# A nanobody against a bacterial iron-sulfur cluster carrier protein

The target was a bacterial iron-sulfur cluster carrier protein, or possibly one domain of it.

Target sequence: MASDNEANLLPTPDQIESALEGVLDPELGVNIVALGLIYGIEVSPEGIVQLRMTMTTPACPLRTYLARQIAMQLSRIGGITGLRIEWVWDPPWTPEKMRPTARQQLGFPA

Starting nanobody, numbered sequentially like the target: EVQLVESGGGLVQAGGSLRLSCVASGITVSTSLIAWYRQPPGNERDWVATIVPAKIVYADSVKGRFTVSRDNAKNTLYLQMNSLEPEDTATYYCWDRGSYIWGQGTLVTVSS

Folding the sequences together gives this model.
Amino acid sequence: MASDNEANLLPTPDQIESALEGVLDPELGVNIVALGLIYGIEVSPEGIVQLRMTMTTPACPLRTYLARQIAMQLSRIGGITGLRIEWVWDPPWTPEKMRPTARQQLGFPA
Amino acid sequence: EVQLVESGGGLVQAGGSLRLSCVASGITVSTSLIAWYRQPPGNERDWVATIVPAKIVYADSVKGRFTVSRDNAKNTLYLQMNSLEPEDTATYYCWDRGSYIWGQGTLVTVSS
């Protein structure tokens, strides 16, 4: 290969965010990115994805369900060697964290 | 300051109906994300339905039997439960996503 660009096979946070749009919140039927549930994405040099995110429900089984769906979506991206999810509750989620189209779809005021 | 108060629970025979109420203060039900949950005796809380301004989403176990509605003038949500089965026996709660506040719950007992 003729250039150093091929040595940079790690995904960017934007690529990870795009893949996460494939993960739906089971209570609302809207993807977790559009709901504003992703508070932070970091990718280590080793290919470990670190997500800071919140949830729509306090129930423990839904946390496990979402983690599994996230892992499945991210497993399709080359260069990822691991996933760590930090579940956070601060700052509190509000409807204003949603993308405008999701907020309109769910009927929240602009 | 956010307060949710459920009522309307009681004893009903299988096949019967009940309507539960959730009266809210400190939030406006028409612009909030609120959910109904239930906790069967000796079990974890189960999701029943989620209410957002534009739509209502139901758990599969209650679709077609339970209906949520709002009375915005009274700042109140209702859960109309029809065709009740003994498996619907639980304490029913409403929950506000924005404040993480739970109501105190109302007990529904369905006898066979």

Every structure and every effect on binding described here came from computation, not experiment.

## The CDR2 loop and position 100 of CDR3

Scoring of Lys55Arg, in CDR2, placed its predicted binding level with the baseline, the starting nanobody. That baseline could not be placed reliably on the target. The arginine was modelled hydrogen-bonding to the backbone of target Leu28 and resting against target Leu106, but the edit was not kept.

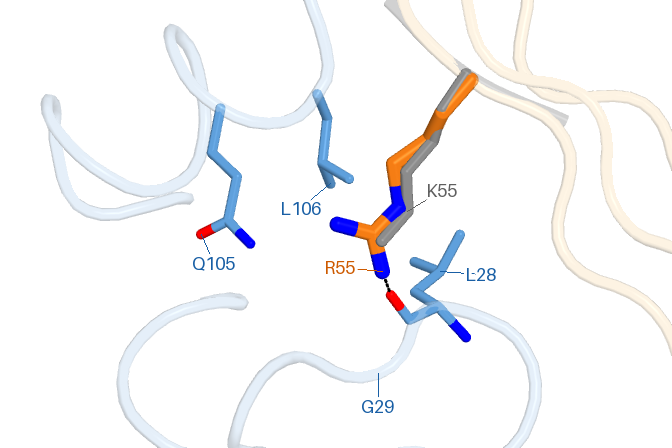
Lys55Arg near target Leu28, Gly29, Gln105 and Leu106, with the old side chain gray, the new one orange and target residues blue. Throughout, dashed lines are the polar contacts of just the one model drawn; a bond that most other predictions lack is treated as absent in the text.

Versus the baseline, Val52Glu was predicted to bind worse. It put a negative charge in place of a small hydrophobic CDR2 side chain, but neither form had a dependable pose to explain the loss.

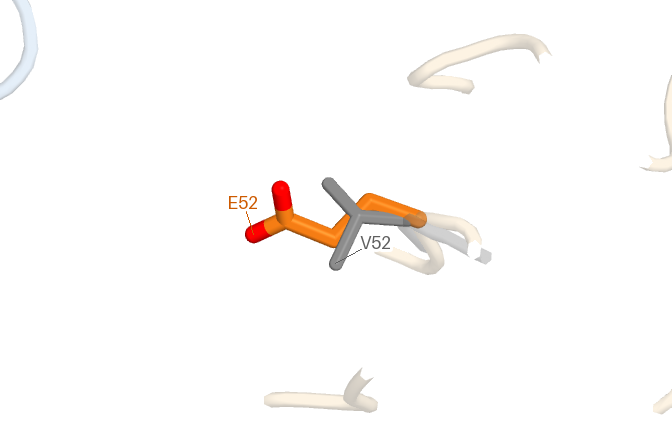
Val52Glu, with the old binder laid onto the new pose and no target residue close enough to draw.

Pro53Thr was expected to weaken binding. Removing proline can loosen a loop, although the placement remained too uncertain to confirm that cause.

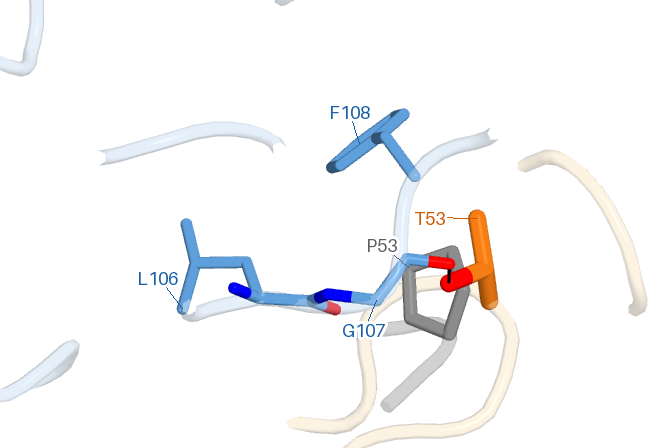
Pro53Thr near target Leu106, Gly107 and Phe108.

Binding was evaluated for Tyr100Phe, in CDR3, and was predicted to be about unchanged. With no settled pose, the role of the deleted hydroxyl could not be judged, and tyrosine stayed.

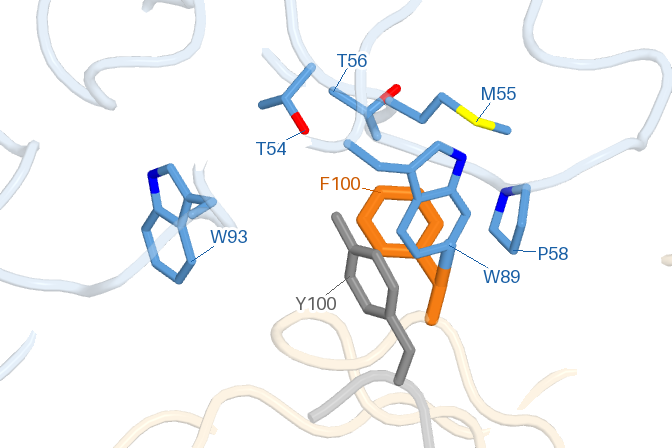
Tyr100Phe near target Thr54, Met55, Thr56, Pro58, Trp89 and Trp93.

Scoring placed the predicted binding of Lys55Trp below the baseline. Since arginine had been tolerated, this position may prefer a flexible cation to a bulky ring, but there were no reliable contacts to show it.

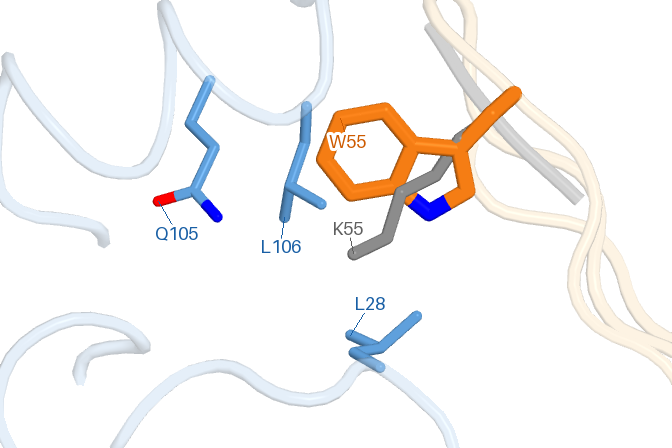
Lys55Trp near target Leu28, Gln105 and Leu106.

Compared with the baseline, Pro53Ile bound worse in the model. A branched hydrocarbon did not substitute for the proline ring, and the pose stayed unresolved.

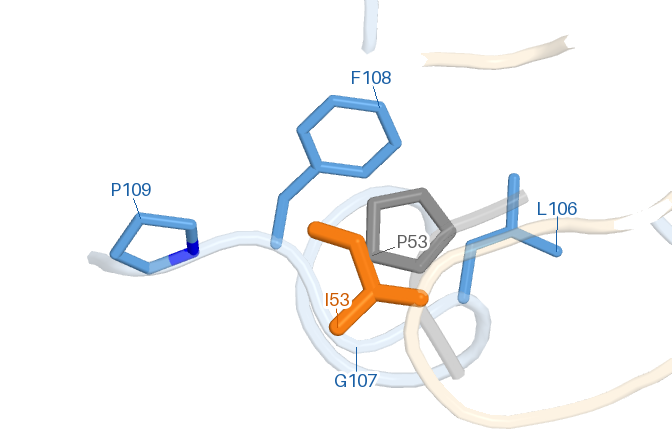
Pro53Ile near target Leu106, Gly107, Phe108 and Pro109.

Pro53Lys was expected to reduce binding. The long, positively charged side chain likewise yielded no trustworthy placement.

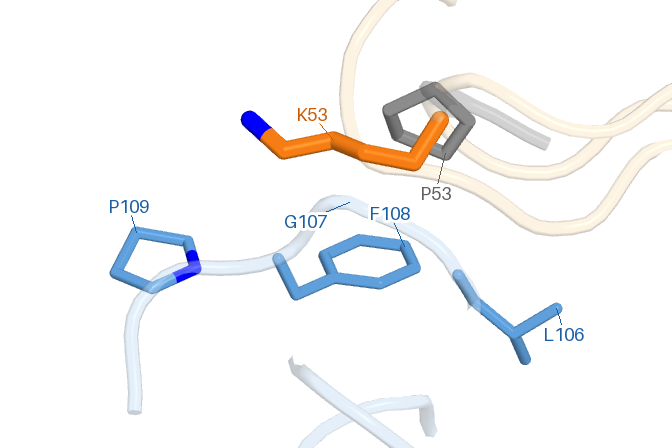
Pro53Lys near target Leu106, Gly107, Phe108 and Pro109.

Evaluation of Pro53Glu showed that it hurt predicted binding, again without a clear pose. Polar, hydrophobic and charged replacements had all fared worse, suggesting that proline's backbone constraint mattered. The starting nanobody remained the baseline.

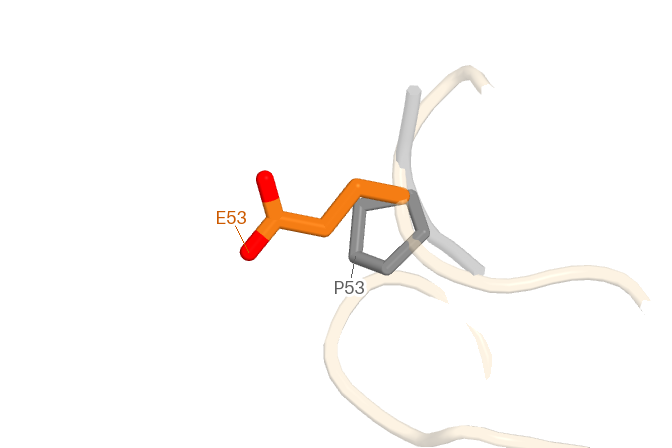
Pro53Glu, with the old binder laid onto the new pose and no target residue near enough to show.

## CDR3 and the base of CDR2

Scoring of Arg97Tyr, in CDR3, placed its predicted binding far above the baseline. Where the arginine form had lacked a convincing pose, tyrosine hydrogen-bonded to target Glu27 and packed against target Thr56 and Trp93. The site appeared to suit an aromatic ring with a polar tip, which could cover nonpolar surface while still pairing with a carboxylate. This variant became the baseline.

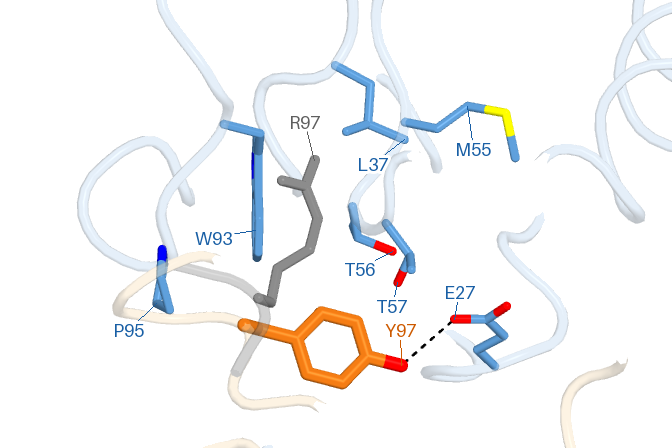
Arg97Tyr near target Glu27, Leu37, Met55, Thr56, Thr57, Trp93 and Pro95.

Versus this new baseline, Tyr100Asp was predicted to bind worse. Tyr100 had hydrogen-bonded to the backbone of target Met55 and lain against target Thr56, Thr57, Pro58 and Pro92. Aspartate made only a hydrogen bond to target Thr57, while binder Tyr37, Trp95 and Trp102 lost packing around target Thr57 and Pro58. The short, charged side chain probably covered this surface poorly.

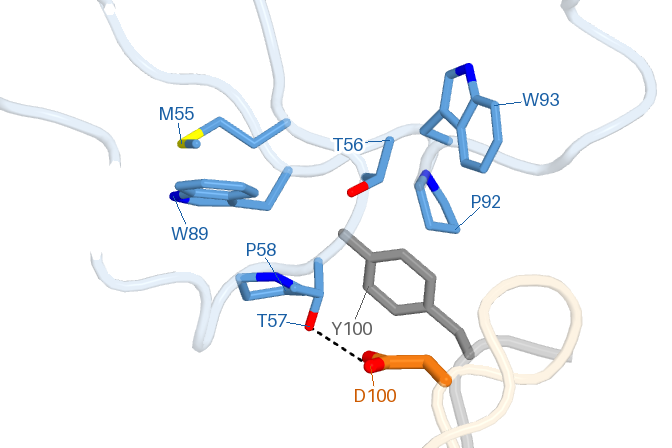
Tyr100Asp near target Met55, Thr56, Thr57, Pro58, Trp89, Pro92 and Trp93.

Thr50Lys, in CDR2, was expected to weaken binding. Threonine had only grazed target Glu27 and Leu28, whereas lysine formed a salt bridge with Glu27 and a hydrogen bond to target Thr57. However, binder Tyr37 lost its hydrogen bonds to those same residues, and binder Leu33 came away from target Leu28. Lysine seemed to compete for partners already engaged, a cost that new contacts from binder Thr31, Val52 and Lys55 did not offset.

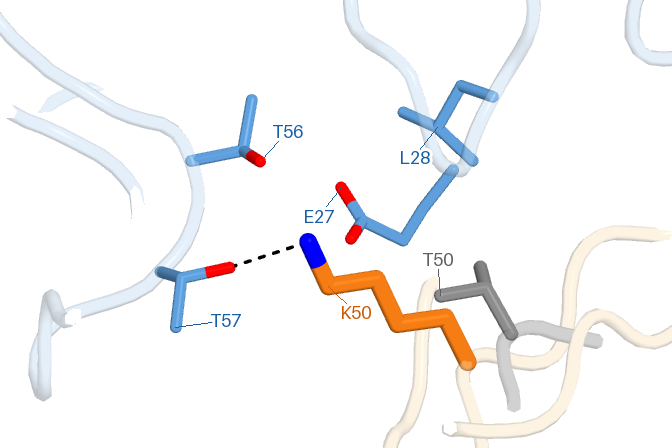
Thr50Lys near target Glu27, Leu28, Thr56 and Thr57.

Binding was evaluated for Tyr100Leu, which neither helped nor hurt in the prediction. Leucine gave up tyrosine's backbone hydrogen bond and its packing on target Thr56 to Pro58, lying instead against target Pro92 and Thr94. Binder Tyr97 reached target Pro95, while binder Tyr37 and Trp102 lost interactions with target Thr57. The exchange was apparently even, and the edit was not retained.

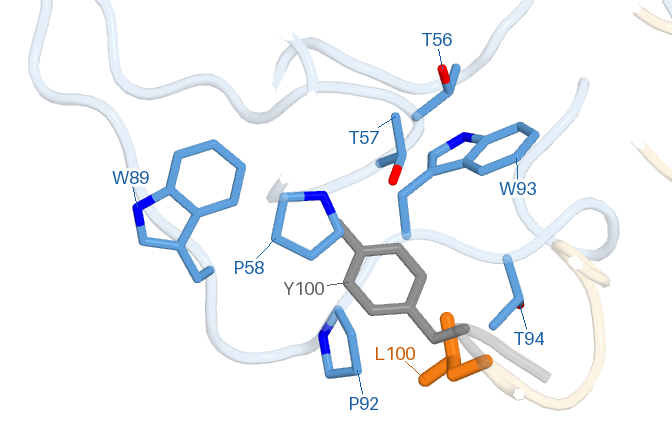
Tyr100Leu near target Thr56, Thr57, Pro58, Trp89, Pro92, Trp93 and Thr94.

Scoring put the predicted binding of Trp95Pro, in CDR3, below the baseline. The tryptophan had hydrogen-bonded to target Thr57 and packed against it and Pro58. Proline, with neither a broad ring face nor a hydrogen-bond donor, held no lasting contact. Binder Trp102 also left target Thr57, and Tyr100 switched its backbone partner from target Met55 to Trp93. New packing of binder Val52 on target Phe108 evidently did not compensate.

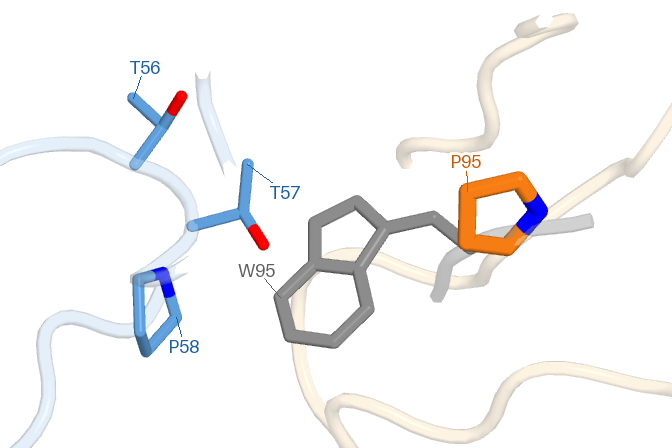
Trp95Pro near target Thr56, Thr57 and Pro58.

## Position 33 of CDR1 and position 100 of CDR3

Against the baseline, Leu33Lys was predicted to bind far worse. Leucine had nestled among target Leu28, Trp93, Pro95 and Phe108, and with lysine the complex no longer had a reliable pose. The likely cause was the cost of burying a charge in this hydrophobic patch.

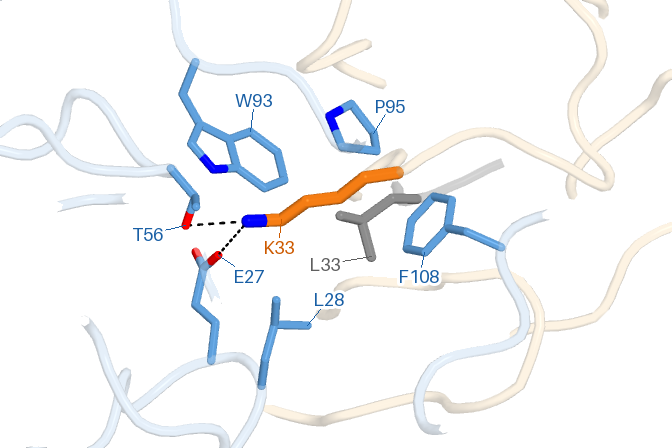
Leu33Lys near target Glu27, Leu28, Thr56, Trp93, Pro95 and Phe108.

Tyr100Arg was expected to improve binding greatly. In place of tyrosine's bond to the target Met55 backbone, arginine hydrogen-bonded to the backbones of target Thr56 and Trp93. It retained packing on target Pro92 but not on Thr56 to Pro58. Binder Tyr97 gained contact with target Pro95, although that had also happened with leucine, without net benefit. Arginine's advantage plausibly lay in combining a long stem for packing with donors for backbone carbonyls, which neither aspartate nor leucine offered. The edit joined Arg97Tyr in the baseline.

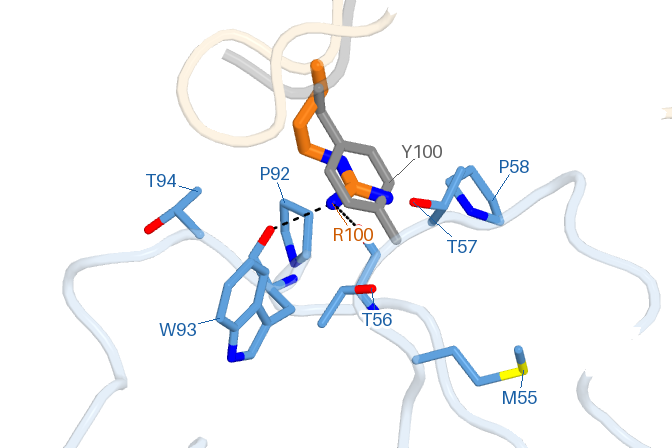
Tyr100Arg near target Met55, Thr56, Thr57, Pro58, Pro92, Trp93 and Thr94.

## The target's Leu106 to Phe108 segment

Evaluation of Ala54Val, in CDR2, left predicted binding about the same. Both residues leaned on target Leu106, but the backbone-to-backbone hydrogen bond that alanine made with it was absent with valine. Extra bulk may have balanced that loss, and alanine stayed.

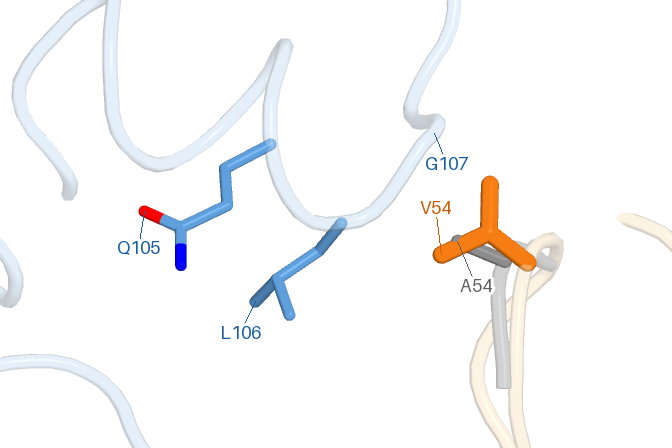
Ala54Val near target Gln105, Leu106 and Gly107.

Scoring of Val52Ser placed its predicted binding above the baseline. Valine had simply packed against target Leu106; serine kept that contact and added a hydrogen bond to its backbone. Binder Lys55 now also touched Leu106 and bonded to the backbone of target Leu28, while binder Val57 packed on Leu28. A small donor probably let CDR2 seat more closely. Glutamate, tried earlier in the starting nanobody, was larger and ill suited to a backbone carbonyl. Val52Ser was carried forward.

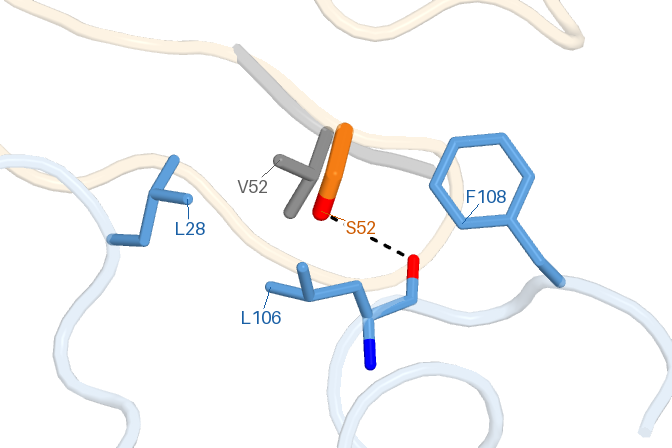
Val52Ser near target Leu28, Leu106 and Phe108.

Versus that baseline, Ser32Asn, in CDR1, was predicted to bind about equally well. Either side chain merely brushed target Phe108, and although binder Leu33 lost its packing there, the computed outcome hardly moved. The edit was not kept.

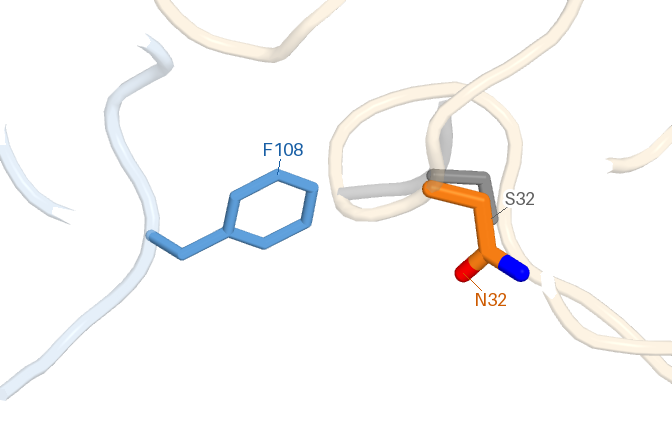
Ser32Asn near target Phe108.

## The interface as a whole

The best design was Val52Ser/Arg97Tyr/Tyr100Arg, which had a confidently modelled interface and was predicted to bind far better than the starting nanobody.

Final sequence: EVQLVESGGGLVQAGGSLRLSCVASGITVSTSLIAWYRQPPGNERDWVATISPAKIVYADSVKGRFTVSRDNAKNTLYLQMNSLEPEDTATYYCWDYGSRIWGQGTLVTVSS

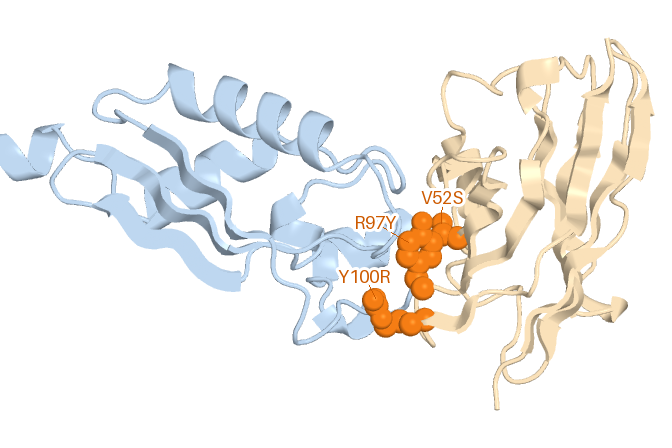
The final complex, with the target pale blue, the binder pale orange and the side chains that differ from the start shown as orange spheres.

The predictions favored a hydrophobic center bordered by hydrogen bonds. Binder position 33 needed a nonpolar side chain, here leucine, against target Leu28, Pro95 and Phe108. Position 97 suited tyrosine, which bonded to target Glu27 while covering Thr56, Trp93 and Pro95. Position 95 called for tryptophan's ring and donor at target Thr57 and Pro58. The framework contributed too, with binder Tyr37 bonding to target Glu27 and Thr57, Trp47 covering target Pro26 and Glu27, and Trp102 resting on target Thr57.

Exposed target backbone rewarded well-placed donors. Arginine was favored at binder position 100, where in the final model it bonded to the backbone of target Trp93 and packed on Pro92 and Thr94. In CDR2, the predictions favored a small hydroxyl at 52 and proline at 53, along target Leu106 to Phe108. Alanine sufficed at 54, as did lysine or arginine at 55, within reach of the target Leu28 backbone.

The predictions argued against acidic side chains at binder positions 52 and 100, replacing Pro53, tryptophan at 55 and proline at 95. They also disfavored lysine at 50, where a new salt bridge came at the expense of existing hydrogen bonds, and above all lysine in the hydrophobic patch at 33.